Shaping a nanobody against a CinA C-terminal domain protein

The target is a CinA C-terminal domain-containing protein from Micrococcales.

Its sequence is: MTLAADLVAELTRRRLTVAVAESLTGGALVSELVSVPGASAVVRGGVVAYQTELKHTLLGVDAELLARHGPVHPDVAASMATGVRDRLAADGHPADIGLATTGVAGPDPQSGHEPGTVFVGLAVPGGVRVVSLSLTGDRQAIRNATVSESLAVLDRWLVETRE

The starting nanobody is: QVQLVESGGGSVQAGGSLRLSCAASGNILSFNTMGWFRQGPGKEREGVASINTESGFAYYTDSVKGRFTISQDNAKNTIYLQMNSLKPEDTAMYFCAGSIDKDYYYFFGKDYDYWGRGTQVTVSS

Backbone model:
Amino acid sequence: MTLAADLVAELTRRRLTVAVAESLTGGALVSELVSVPGASAVVRGGVVAYQTELKHTLLGVDAELLARHGPVHPDVAASMATGVRDRLAADGHPADIGLATTGVAGPDPQSGHEPGTVFVGLAVPGGVRVVSLSLTGDRQAIRNATVSESLAVLDRWLVETRE
Amino acid sequence: QVQLVESGGGSVQAGGSLRLSCAASGNILSFNTMGWFRQGPGKEREGVASINTESGFAYYTDSVKGRFTISQDNAKNTIYLQMNSLKPEDTAMYFCAGSIDKDYYYFFGKDYDYWGRGTQVTVSS
């Protein structure tokens, strides 16, 4: 049983919904969750905000924040996670959880960051968390590890809040 | 050890304003995040506002957004909470907190290691 399957099962038990915002992972994170039978009960969907301006226009990330710090920044990840919860509202209800990825997959540096610099944003009831990653490998390895680590970030929060 | 000392609490009528201060005994830039938390009578402690001390970017809970403003003065090693349009439900003990974790936590009190003793805010009808 995959971590994604465990997450979908736990989210279902708790009646929590998740929305995903992606940059460097290009849709692979939401795809991993959707691959699980029954995911439609808990996964609202995903937004791929690959270009910097689209983080503002699609997800509501502050334009001044993006101009000053670029797209690879902990506050950008936090704002992407928060924004996707609202943007993927259903029947006036935001998603309970936002999970966001932004970073440098390489092979070239971006915005003053080396490949493997990744921020994972998690917006949940009661707060926002950003996990800073320093990943190794080529472009595909970095993207794959970001997906795995993002699921682990969500899993850690679910474990910490288990009743 | 860095100490956090809140001040500026008191009693005010609904619609009024207060400004809280949190003076740190050390450099506030040693914290990745700082924030204000509050605990009302018979309630759990909740986050109010948080700030990334390097970027200055601020975060607010929905119940205070538009009314409260968190800010920092690095030269004075102090953060502030400007509270406007106060409501009776804002009555609480307000705490300043700081996190030295390598990750960033906004409103997760358990991930903050440094806490002030609190300052009382009472808003009457």

The site combines a target strand, running from Gly127 to Ser132, with nearby helices that carry Pro74, Asp75 and Glu160. The nanobody's CDR3 loop lies along the strand, while CDR2 gathers around Asp75. Numbering is sequential along each chain, with no antibody scheme applied. All structures and outcomes here are computed, not measured. Each variant is compared with the working design, the best so far.

What happens with D103E, in CDR3, where aspartate rests on the target's Val131 and hydrogen-bonds to the backbone of Ser132? The variant ranks lower. Glutamate keeps the Val131 contact and forms a salt bridge with the target's Arg156, but loses the hydrogen bond, probably because it is too long.

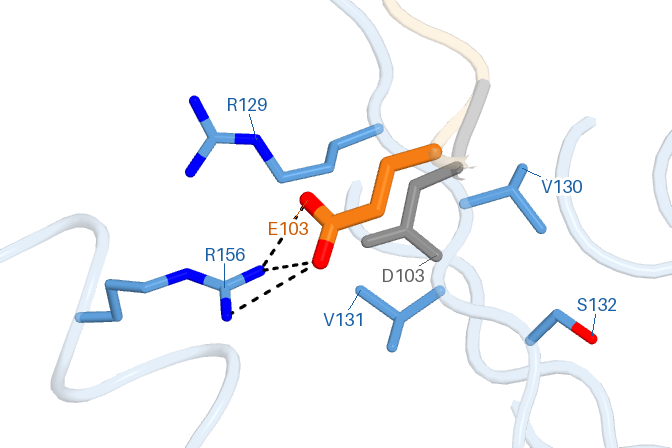
D103E near the target's Val131, Ser132 and Arg156, with the old side chain gray, the new one orange and target residues blue. The close-ups each come from a single predicted structure, whose polar contacts are dashed; only those that persist from model to model count as bonds in the text.

How does S55Y fare, replacing a CDR2 serine that touches the target's His69 and hydrogen-bonds to Asp75? It comes out behind in the prediction. Tyrosine reaches His69, His73 and Pro74, but the added surface apparently cannot repay the lost Asp75 bond and the packing lost by its CDR2 neighbors.

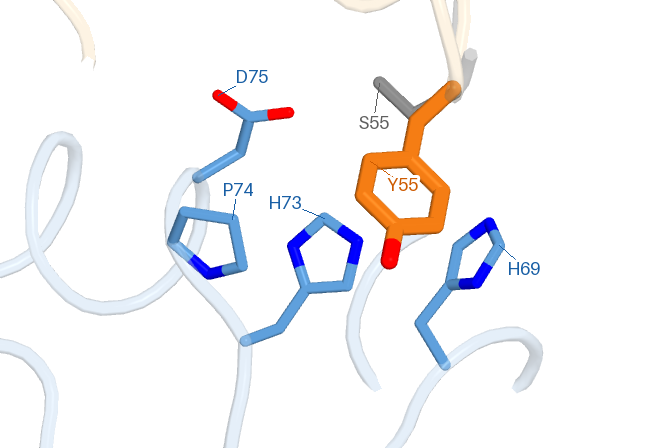
S55Y with the target's His69, His73, Pro74 and Asp75.

The binder's Phe57, also in CDR2, lies against the target's Asp62, Leu65 and Asp75. What does F57N do? Computed binding goes down. Asparagine gains a hydrogen bond to Asp75 but leaves the other two residues, suggesting that the ring's broad coverage is worth more.

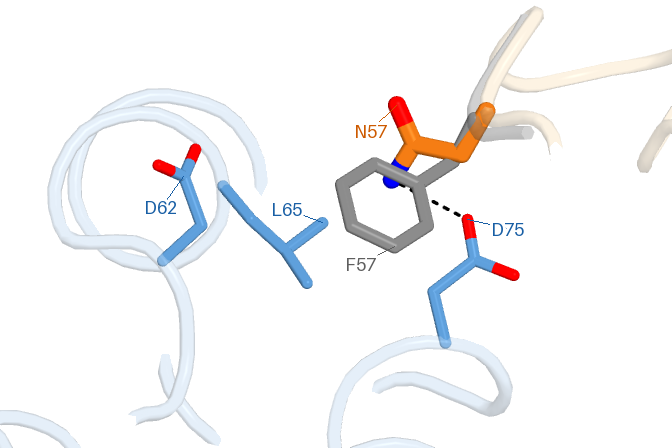
F57N beside the target's Asp62, Leu65 and Asp75.

Does I100T matter, given that this CDR3 isoleucine has no lasting contact with the target? The substitution is predicted to stabilize the complex and enters the working design. Threonine makes no steady contact either, so the contacts cannot explain the gain. An effect on loop shape is one possibility.

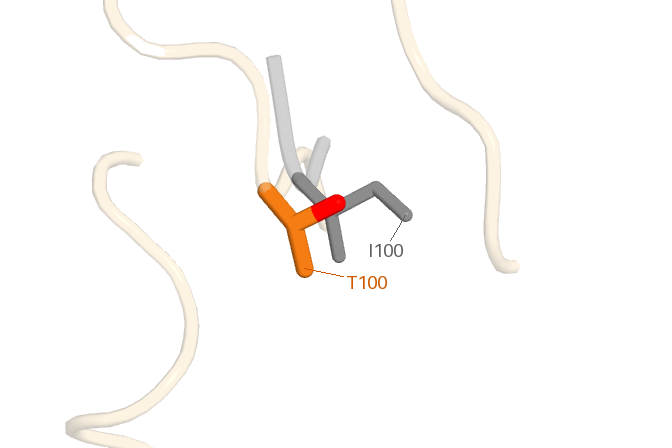
I100T, with no target residue near enough to draw.

The binder's Tyr106 hydrogen-bonds to the target's Asp75, leans on Val128 and pairs with that residue's backbone. What follows from Y106G? The variant ranks far lower. Glycine only grazes Val128 and Arg129, and the binder's Lys102 and Asp103 lose hydrogen bonds to the target's Ser132. Removing the ring and adding flexibility probably unsettles the loop along the strand.

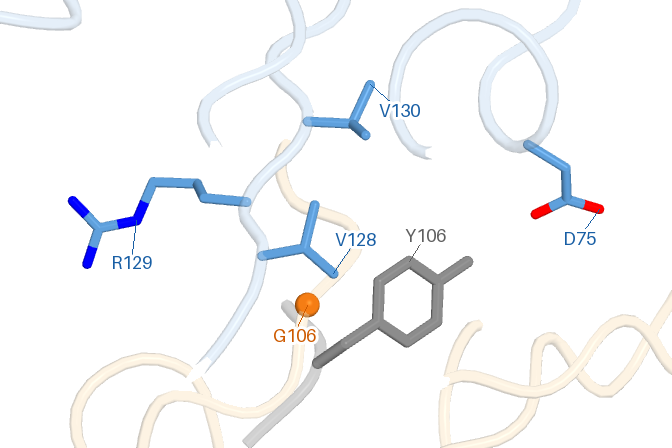
Y106G with the target's Asp75, Val128, Arg129 and Val130.

And F57P, at the ring that covers the target's Asp62, Leu65 and Asp75? It is strongly disfavored by the calculation. Proline still touches Leu65 and Asp75 but misses Asp62. Like asparagine it offers less surface, and its constrained backbone may also distort CDR2.

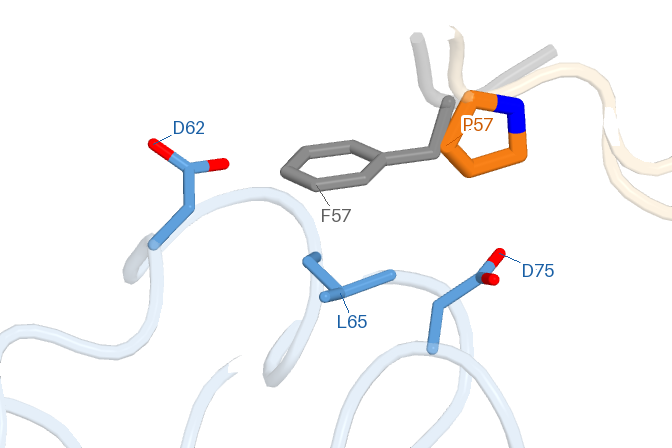
F57P beside the target's Asp62, Leu65 and Asp75.

What about Y104L, where the CDR3 tyrosine sits against the target's Pro74 and Val130 and shares a backbone hydrogen bond with Val130? Computed binding goes down. Leucine merely brushes Arg129 and Val130, and several polar contacts elsewhere disappear. A branched side chain seems a poor replacement for a flat ring between helix and strand.

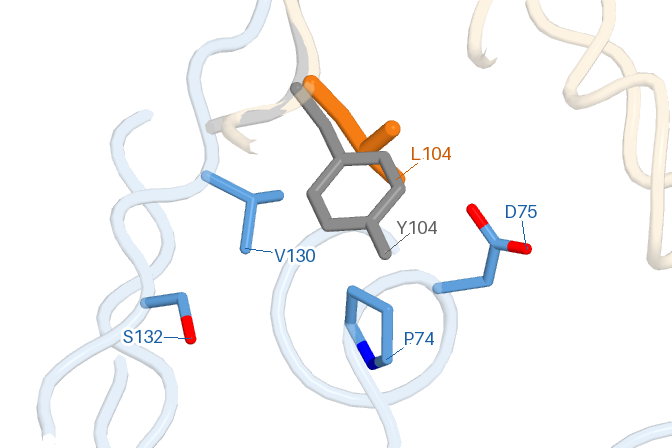
Y104L with the target's Pro74, Asp75, Val130 and Ser132.

In CDR2, the binder's Asn52 touches and hydrogen-bonds to the target's Asp75. How does N52R compare? It falls far behind in the prediction. Arginine does form a salt bridge with Asp75, while the binder's Tyr59 loses its bond to that residue. The long side chain may crowd a spot already ringed by binder residues.

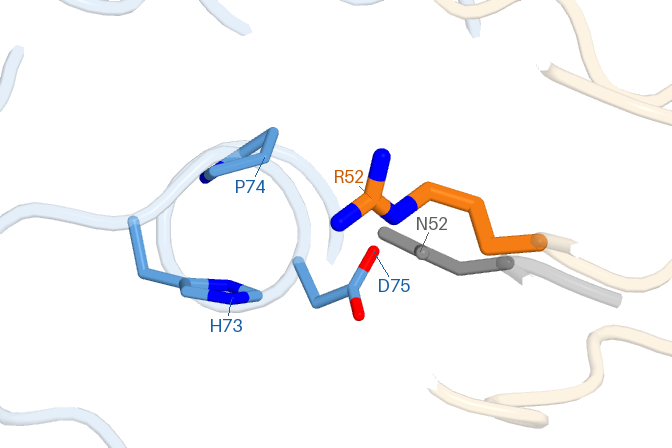
N52R near the target's His73, Pro74 and Asp75.

What does Y104N make of tyrosine's place against the target's Pro74 and Val130? This variant ranks lower. Asparagine preserves the backbone bond to Val130 but packs on neither residue, and the binder's Lys102 lets go of Ser132. Backbone pairing alone appears insufficient here.

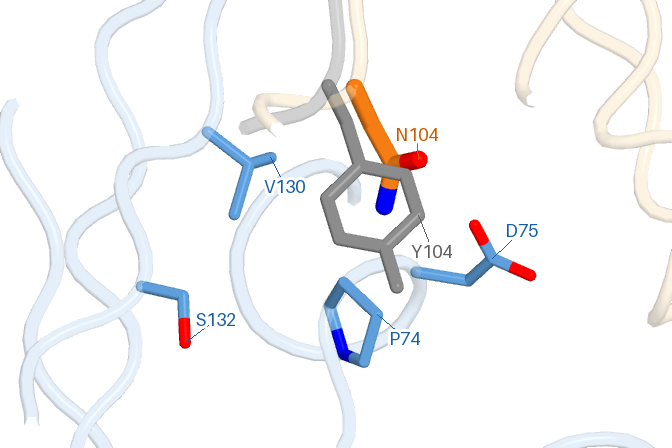
Y104N with the target's Pro74, Asp75, Val130 and Ser132.

How does Y106L fare, replacing the tyrosine that links the target's Asp75 and Val128? It is predicted to destabilize the complex greatly. Leucine keeps both the packing and the backbone bond at Val128, but cannot bond to Asp75, and the link from Lys102 to the target's Ser132 goes too. Taken with glycine, this suggests that tyrosine's reach and hydroxyl matter, though neither variant separates the two.

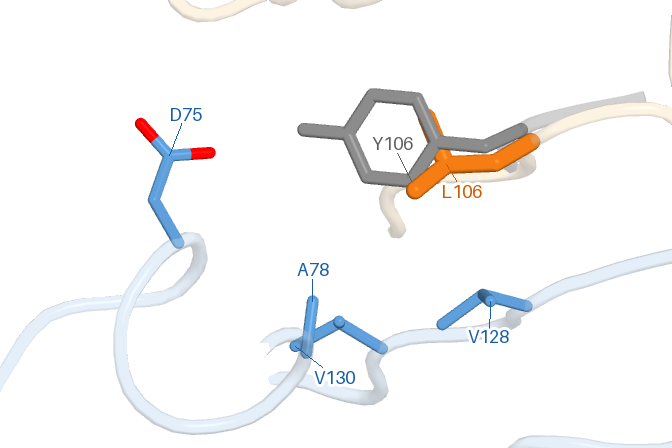
Y106L with the target's Asp75, Ala78, Val128 and Val130.

Y104F removes just the hydroxyl from the ring lying on the target's Pro74 and Val130. Does the calculation notice? It disfavors the variant. Phenylalanine retains the packing and the backbone bond, so the contacts leave this result unexplained. Tyrosine outranks all three replacements, which implies that its hydroxyl contributes as well as its ring.

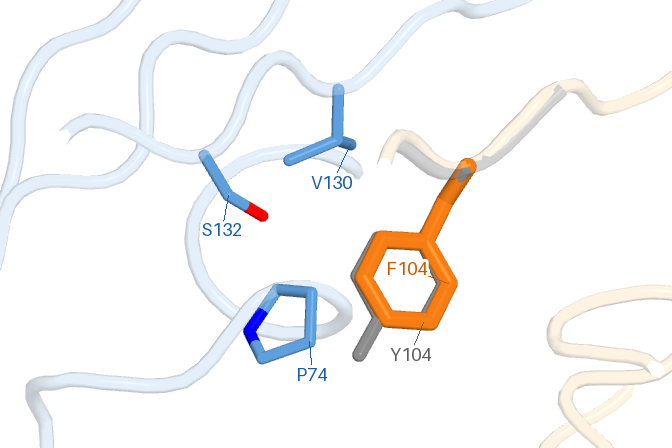
Y104F beside the target's Pro74, Val130 and Ser132.

What of F108Y, which adds a hydroxyl to a CDR3 ring nestled against the target's Val124, Gly127, Val128 and Arg129? Computed binding goes down sharply. Tyrosine keeps only Arg129 from that set and meets Trp157 instead, while the binder's Lys110 loses its salt bridge to the target's Glu160. The hydroxyl probably does not fit this largely nonpolar niche and displaces the ring.

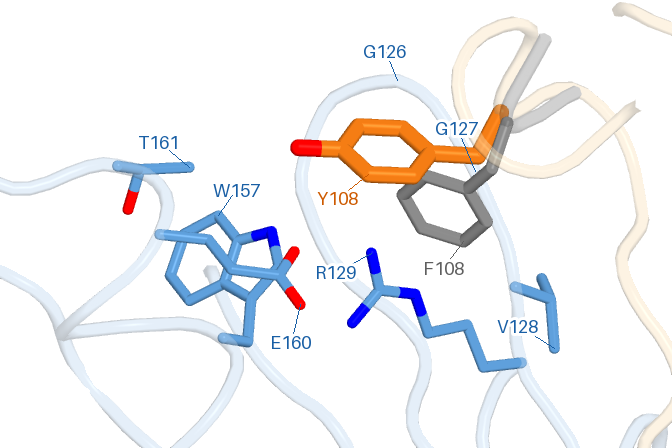
F108Y among the target's Gly127, Val128, Arg129, Trp157 and Glu160.

Next door, the binder's Phe107 touches only the target's Gly127. What does F107M bring? It comes out ahead in the prediction and joins I100T in the working design. Methionine keeps the Gly127 contact, while CDR2 shifts. Phe57 trades the target's Leu65 for Ala78, Tyr59 trades its Asp75 bond for packing on Val128, and Asn52 stops packing on Asp75. A flexible side chain may let the loops settle more comfortably.

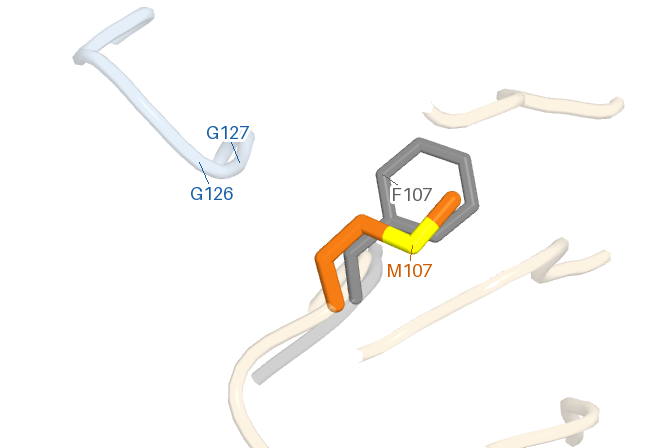
F107M beside the target's Gly126 and Gly127.

How does D103V compare with the aspartate that touches the target's Val131 and bonds to the Ser132 backbone? It ranks much lower. Valine packs on Arg129 and Val131 but has no polar side-chain group. As with glutamate, the missing Ser132 bond is a likely cost, here with no salt bridge to offset it.

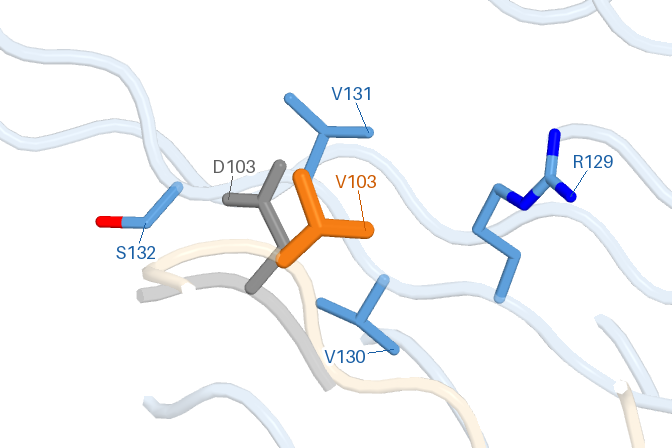
D103V along the target's strand from Arg129 to Ser132.

The binder's Lys110 in CDR3 forms a salt bridge with the target's Glu160, yet sits near the like-charged Arg129. Which way does K110G go? It is predicted to destabilize the complex. Glycine has no lasting target contact, so the attraction to Glu160 seems to outweigh any repulsion, although added loop flexibility could also contribute.

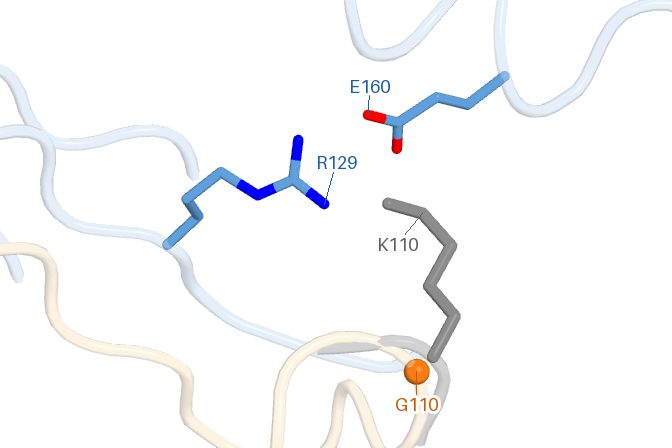
K110G with the target's Arg129 and Glu160.

And D103N, again at the aspartate that meets the target's Val131 and Ser132? The calculation favors it, and it becomes part of the working design. Asparagine keeps both the packing and the hydrogen bond, though the binder's Phe108 slips off Val128. The position seems to suit a short polar group, and a neutral amide may be cheaper to shield from water than a charge.

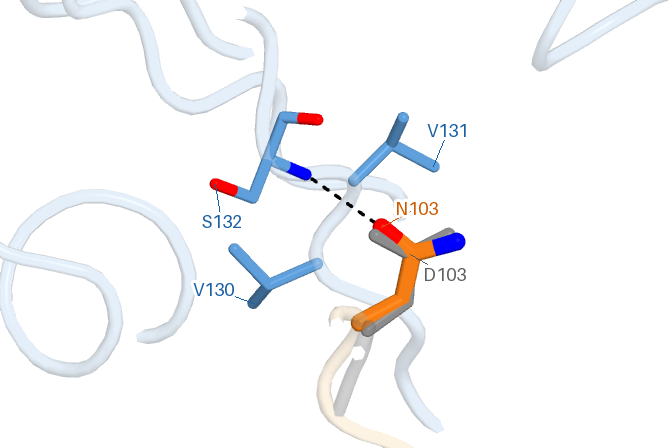
D103N beside the target's Val130, Val131 and Ser132.

What happens with Y105N, where the CDR3 tyrosine lies on the target's Arg129? The variant comes out behind in the prediction. Asparagine scarcely reaches Val128 and Arg129, and the binder's Lys110 moves close to the arginine's positive charge. Aromatic rings pair well with arginine, and losing that pairing is the likely cost.

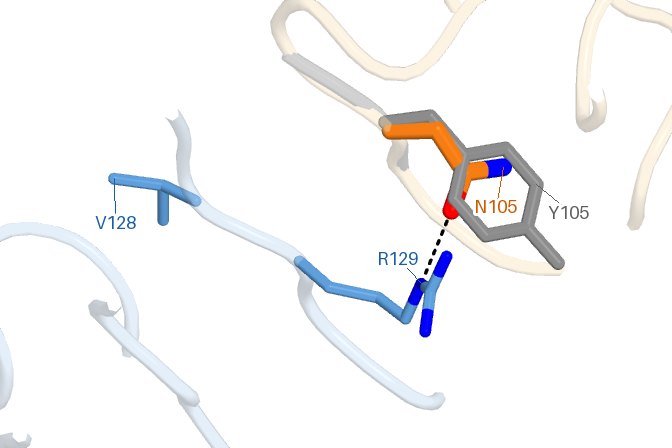
Y105N near the target's Val128 and Arg129.

The best design overall carries I100T+D103N+F107M. It ranks far higher than the start, and its interface is predicted with confidence.

Its sequence is: QVQLVESGGGSVQAGGSLRLSCAASGNILSFNTMGWFRQGPGKEREGVASINTESGFAYYTDSVKGRFTISQDNAKNTIYLQMNSLKPEDTAMYFCAGSTDKNYYYMFGKDYDYWGRGTQVTVSS

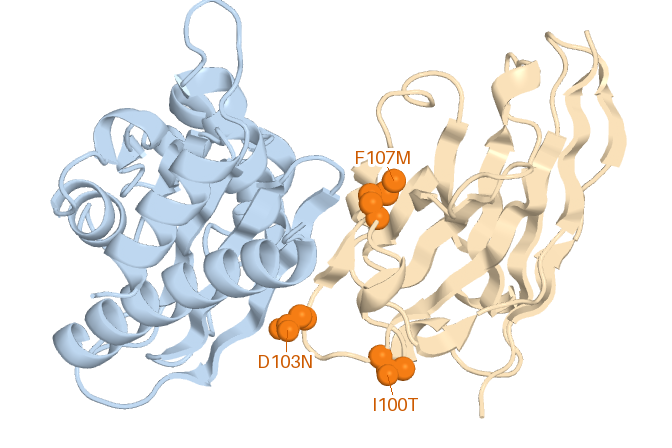
The final complex, with the target pale blue, the binder pale orange and side chains that differ from the start as orange spheres.

What does this target want from a binder? The predictions favor a CDR3 that pairs with the target's backbone at Val128 and Val130, using tyrosines at binder positions 106 and 104. Tyr106 is preferred to both replacements tried, though its Asp75 bond is absent from the final model. They also favor Tyr105 over the target's Arg129, phenylalanine at 108 by Val124, and a short neutral amide at 103 for Ser132. Flexible methionine suits binder position 107, and threonine suits 100 despite making no steady contact. The binder's Lys110 pairs with Glu160, and its Asp111, never varied, pairs with Arg129.

In CDR2, the predictions favor small hydrogen-bonding side chains at 52 and 55 around the target's Asp75, with an aromatic ring at 57. They argue against bulk at 52 or 55, a hydroxyl on the ring at 108, smaller side chains at 57 or 104 to 106, glycine at 110, and trading a well-placed hydrogen bond for a longer side chain's salt bridge.